# Substitutions in a nanobody designed against a HAD family hydrolase

The nanobody covered a largely nonpolar surface of a HAD family hydrolase from Hymenobacter, centred on the end of a helix and its neighbouring loops. All structures and effects on binding described here came from computational prediction, not from experiment.

Target sequence: MTGSFGSRWPVAGALALLRRLKPDYIIGVVTNNRTAEQEEKLAFLGMSGLVDALITSESVGVLKPDPAIYQVALEQLRAAPAETVMVGDNWLADVVGALAVGIRPVWLNRHGAARPLAQVPELGSLEPLDQVCGVITGRQG

Starting nanobody: EVQLVESGGGVVQPGGSLRLSCVASRITVSSTYMAWYRQTPGNQRDWLATIALDGTLFYADSVKGRFTVSRDNAKNTVYLQMNSLRPEDTALYYCRDLLDDYWGQGTLVTVSS

Residues are numbered sequentially along each chain, not by an antibody scheme, and all substitutions were in the binder. In the starting model, binder Tyr33, Leu98 and Leu99 lay against target Leu99, while binder Thr50 and Phe58 met target Ala100. Each mutant was built from, and compared with, the best design so far.

## F58I/R96Q/D100H

F58I/R96Q/D100H was expected to hurt binding severely. Binder Phe58 had rested on target Ala100, binder Arg96 had sat near the like-charged target Arg104, and binder Asp100 had grazed target Gln119. The mutant could not be placed reliably, so any relief of charge repulsion went unseen.

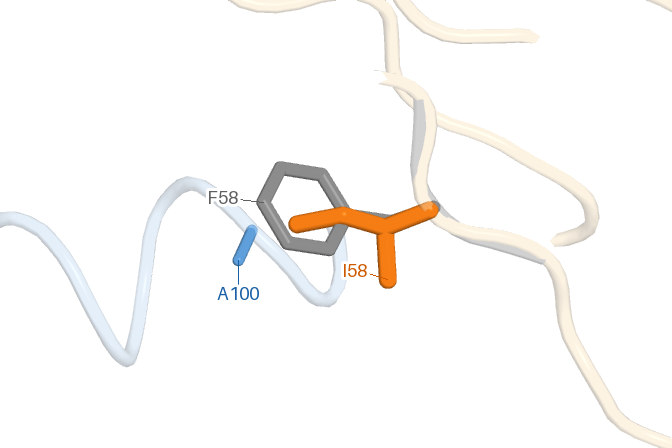
F58I near target Ala100, overlaid on the earlier pose, with the old side chain gray, the new one orange and the target blue. Here and below, any dashes link polar atoms that lie close in one sampled model; a bond that most other predictions lack is treated as absent in the text.

## Y33L/F58L/L98F

A large loss of affinity was predicted for Y33L/F58L/L98F. It removed binder rings from target Leu99 and Ala100 and added one where binder Leu98 had met target Leu99 and Gly102. No dependable complex emerged to separate these effects.

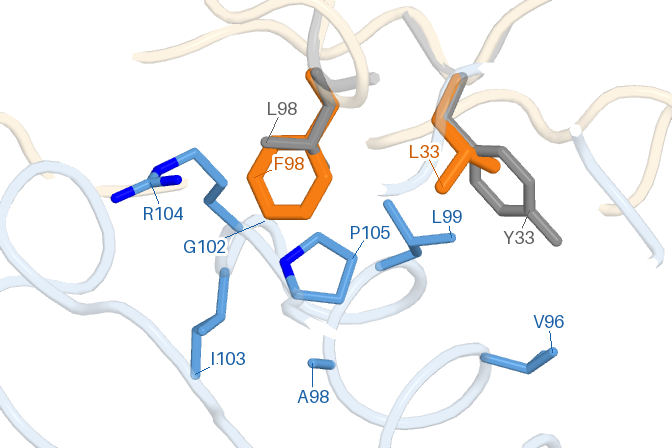
L98F and Y33L near target Leu99 and Gly102, overlaid on the earlier pose.

## Y33I/T56I

Y33I/T56I was expected to hurt greatly, and its placement was uncertain. Binder Thr56 had made no consistent contact, so the likelier cause was replacing the flat CDR1 ring on target Leu99 with a branched side chain.

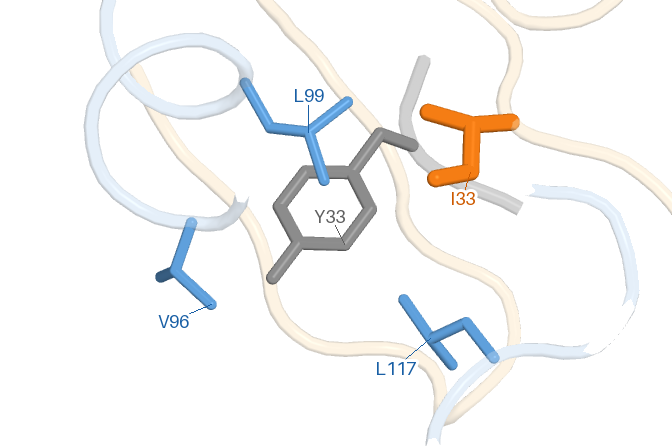
Y33I with target Val96, Leu99 and Leu117.

## Y33M/D101Q

With Y33M/D101Q, predicted binding fell sharply and the binding mode was unresolved. The mutant gave up both the ring on target Leu99 and the charge behind binder Asp101's salt bridge to target Arg104. Either could have mattered.

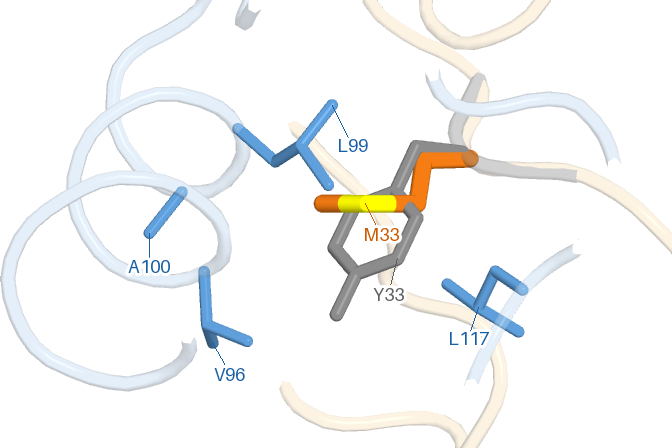
Y33M near target Val96 and Leu99, overlaid on the earlier pose.

## L53I/L98N

L53I/L98N was expected to help substantially and became the best design so far. Binder Ile53 packed against target Leu117, which leucine had only brushed. Binder Asn98 kept the contact with target Gly102 and traded packing on target Leu99 for a hydrogen bond to its backbone. A small amide plausibly suited this helix end, where backbone carbonyls tend to lack partners.

The framework contacts also shifted. Binder Trp47 gained contacts with target Pro67 and Gln71 and a hydrogen bond to the target Ala100 backbone, while binder Tyr37 lost target Ala82 and Gly102. Neither substitution was tested alone.

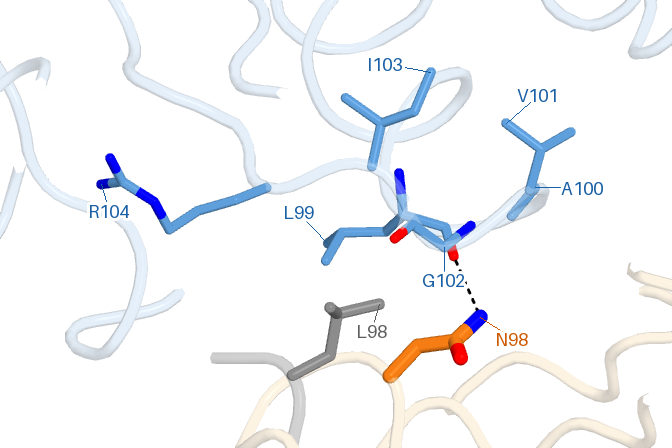
L98N with target Leu99, Ala100, Val101 and Gly102.

## Y33R/Y59G

Y33R/Y59G was expected to hurt badly and gave no trustworthy pose. Arginine brought charge to nonpolar target Leu99. Binder Tyr59 had scarcely reached target Pro67, but glycine there may have loosened the nanobody's own structure.

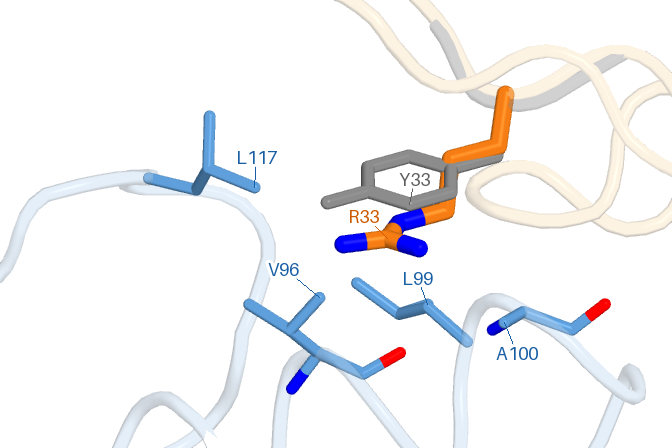
Y33R near target Leu99 and Ala100, overlaid on the earlier pose.

## Y59F/N98V

Modelled binding was much weaker for Y59F/N98V. Binder Phe59 skimmed target Pro67 as tyrosine had. Binder Val98 still touched target Gly102 but lost the hydrogen bond to the target Leu99 backbone, the most plausible cause of the decline.

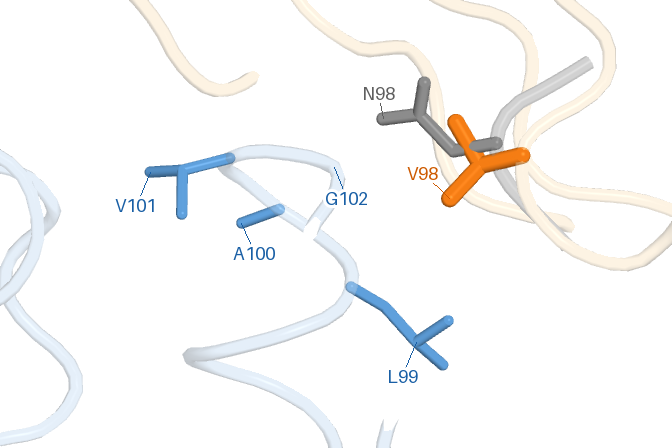
N98V with target Leu99 and Gly102.

## T56S/N98V

T56S/N98V was also expected to hurt considerably, this time without a reliable pose. Binder Thr56 had no lasting target partner, so suspicion again fell on valine, whose side chain cannot form hydrogen bonds.

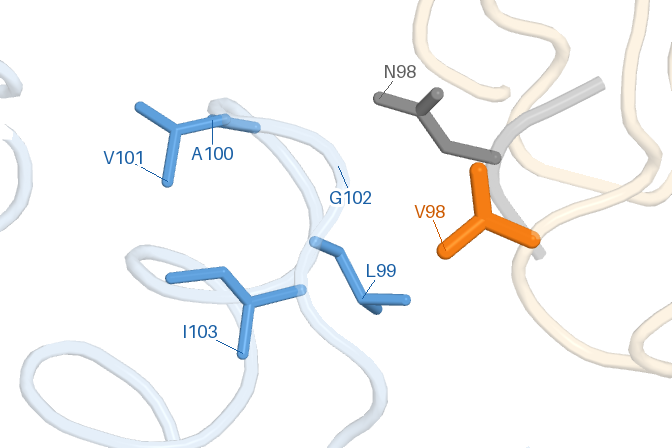
N98V with target Leu99, Gly102 and Ile103.

## T50Y/N98W

A steep drop in affinity was predicted for T50Y/N98W, which could not be positioned with confidence. Binder Thr50 and Asn98 had hydrogen-bonded to the backbones of target Ala100 and Leu99, respectively. Large rings may not have fitted so close to the helix.

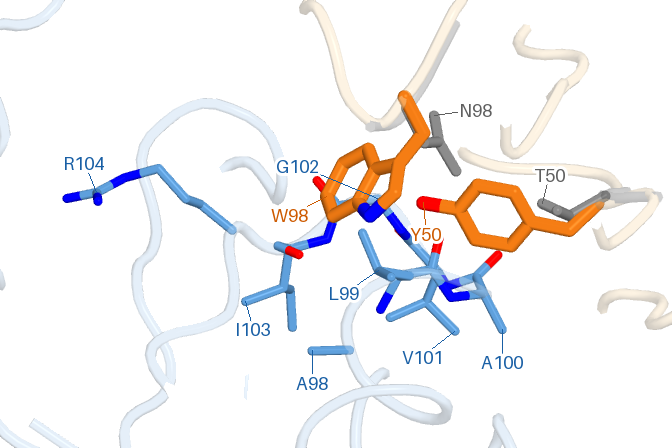
N98W and T50Y near target Leu99, Ala100 and Gly102, overlaid on the earlier pose.

## Y33V/F58V

Y33V/F58V was expected to hurt markedly. Binder Val33 hardly reached target Leu99. Binder Phe58 had by now spanned target Pro67 and Ala100, whereas valine kept only Pro67. Both replacements were apparently too short to cover the helix.

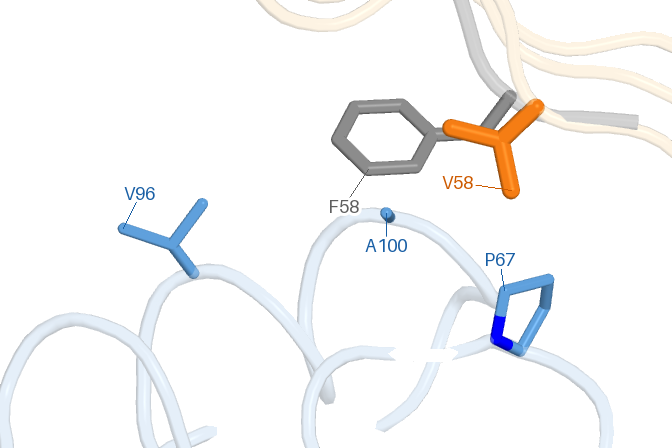
F58V with target Pro67, Val96 and Ala100.

## Y33I/N98L

Y33I/N98L weakened predicted binding greatly and left the pose undetermined. It removed both the binder's ring on target Leu99 and the amide bonded to that residue's backbone, suggesting that hydrophobicity alone was insufficient.

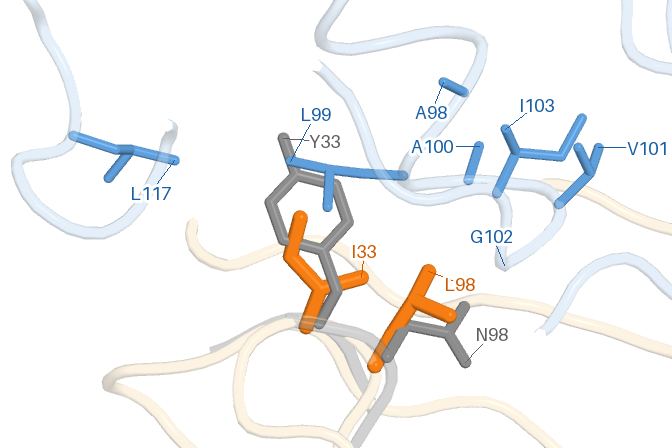
N98L and Y33I near target Leu99, Gly102 and Leu117, overlaid on the earlier pose.

## N98D/L99W

N98D/L99W was expected to hurt heavily, and no credible complex resulted. Aspartate matches asparagine in size but cannot normally donate a hydrogen bond to a carbonyl. Tryptophan may also have crowded the site where binder Leu99 had met target Leu99 and Gln119.

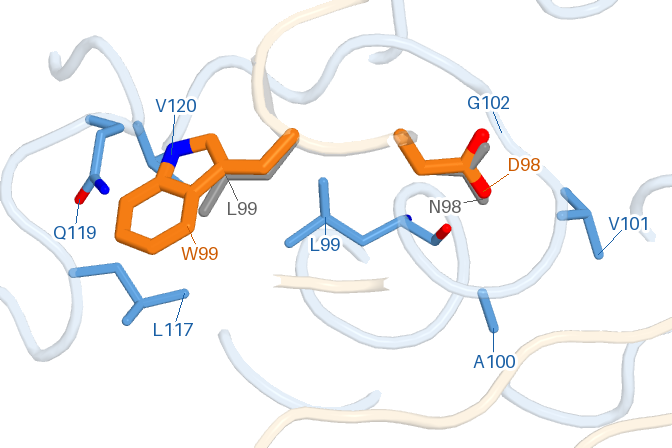
L99W and N98D near target Leu99, Gly102 and Gln119, overlaid on the earlier pose.

## Y33D/L99G/D100A

Computed binding deteriorated sharply with Y33D/L99G/D100A, and the pose was unreliable. Two hydrophobic binder residues on target Leu99 gave way to a charge and a gap. This probably outweighed the change at binder Asp100, which had only grazed target Gln119.

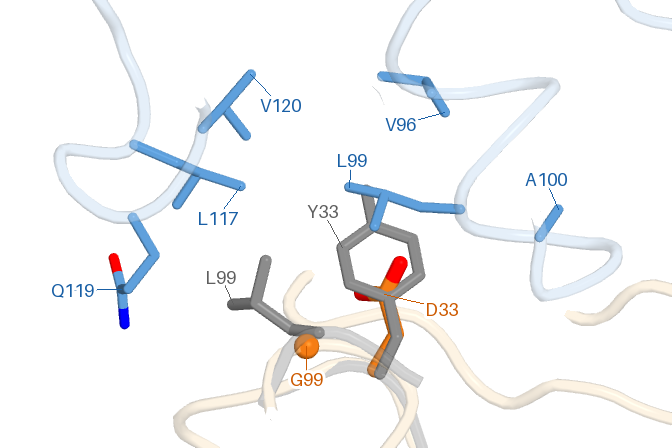
L99G and Y33D near target Leu99 and Gln119, overlaid on the earlier pose.

## Y33F/D100N

Y33F/D100N was expected to help and was carried forward. Binder Phe33 stayed on target Leu99 and added target Val96, perhaps because a ring without a hydroxyl settled better on this nonpolar patch. Binder Asn100 remained marginal to target Gln119, although the loss of a charge could have contributed.

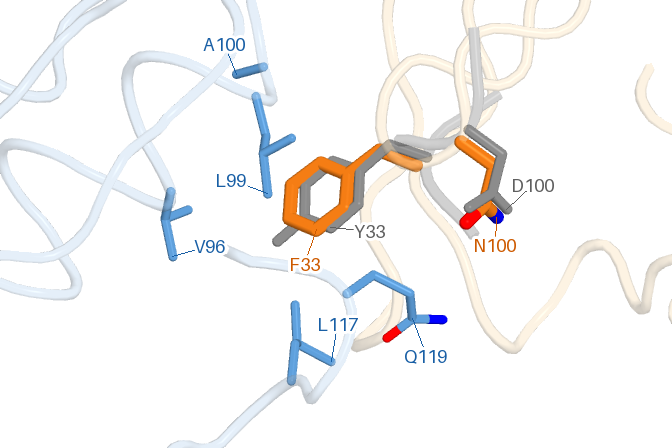
Y33F and D100N with target Val96, Leu99 and Gln119.

## T56S/F58W/N100G

Predicted binding improved with T56S/F58W/N100G, making it the best design so far. Binder Trp58 retained target Pro67 and Ala100 and extended to Pro65, Val96 and Gly97, while binder Phe33 gained target Ala100. Binder Ser56 and Gly100 made no steady contact, so the broader ring was the likeliest contributor, though it was not tested alone.

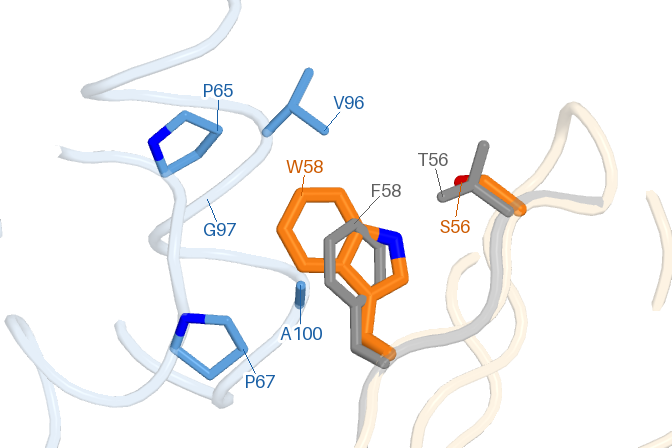
F58W and T56S with target Pro65, Pro67, Val96, Gly97 and Ala100.

## Y59W/R96Q

Y59W/R96Q was expected to hurt severely and yielded no dependable pose. At this stage binder Arg96 hydrogen-bonded to the target Gly102 backbone, which the shorter glutamine may not have reached. Added bulk at binder position 59, on the fringe of target Pro67, was another possible cause.

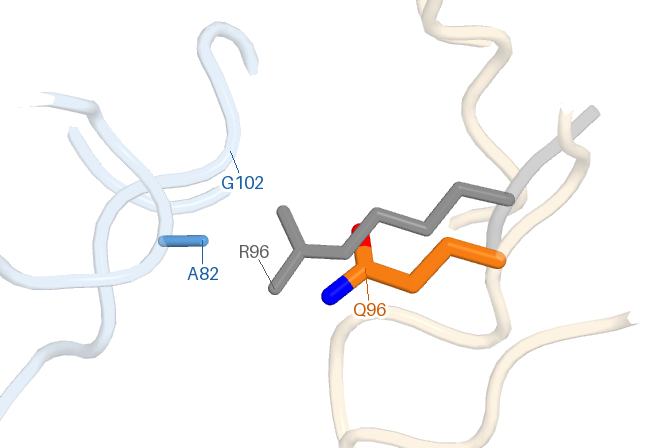
R96Q with target Ala82 and Gly102.

## Y59W/N98E

For Y59W/N98E, the predicted loss was again large and the placement uncertain. Glutamate put a negative charge in place of the binder amide bonded to the target Leu99 backbone. Because this mutant shared Y59W with the previous one, tryptophan could also have explained both results.

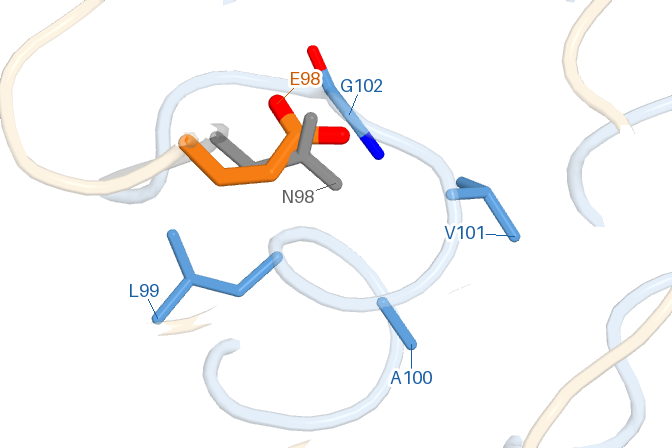
N98E near target Leu99 and Gly102, overlaid on the earlier pose.

## Final design and target preferences

The best design overall came from the T56S/F58W/N100G mutant and carried Y33F/L53I/T56S/F58W/L98N/D100G relative to the start. It was expected to bind far better than the starting nanobody, and its interface was modelled with confidence.

Final nanobody: EVQLVESGGGVVQPGGSLRLSCVASRITVSSTFMAWYRQTPGNQRDWLATIAIDGSLWYADSVKGRFTVSRDNAKNTVYLQMNSLRPEDTALYYCRDNLGDYWGQGTLVTVSS

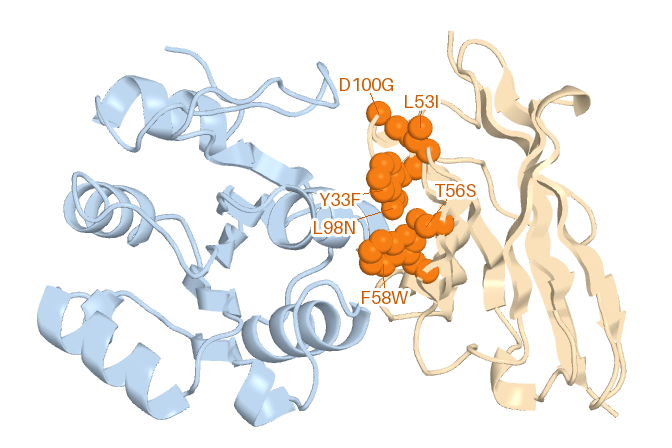
The final complex, with the target pale blue, the binder pale orange and side chains that differ from the start as orange spheres.

The predictions favored broad aromatic side chains over the target's nonpolar surface: binder Phe33 on target Val96, Leu99 and Ala100, binder Trp58 between target Pro65 and Ala100, and framework Trp47 on target Pro67, Gln71, Ala100 and Val101. At the edge, aliphatic binder Ile53 and Leu99 covered target Leu117 and Leu99/Gln119, respectively.

They also favored hydrogen bonds to the target backbone around the helix end, from binder Asn98 to Leu99, from binder Thr50 and Trp47 to Ala100, and from binder Arg96 to Gly102. Binder positions 56 and 100 accepted small residues and made no steady contact.

The predictions disfavored mutants with non-aromatic residues at binder positions 33 or 58, hydrophobic or acidic replacements for Asn98, or changes to Thr50, Tyr59, Arg96, Leu99 or Asp101. Every mutant combined substitutions, so these preferences remained inferences, best supported at positions 33, 58 and 98.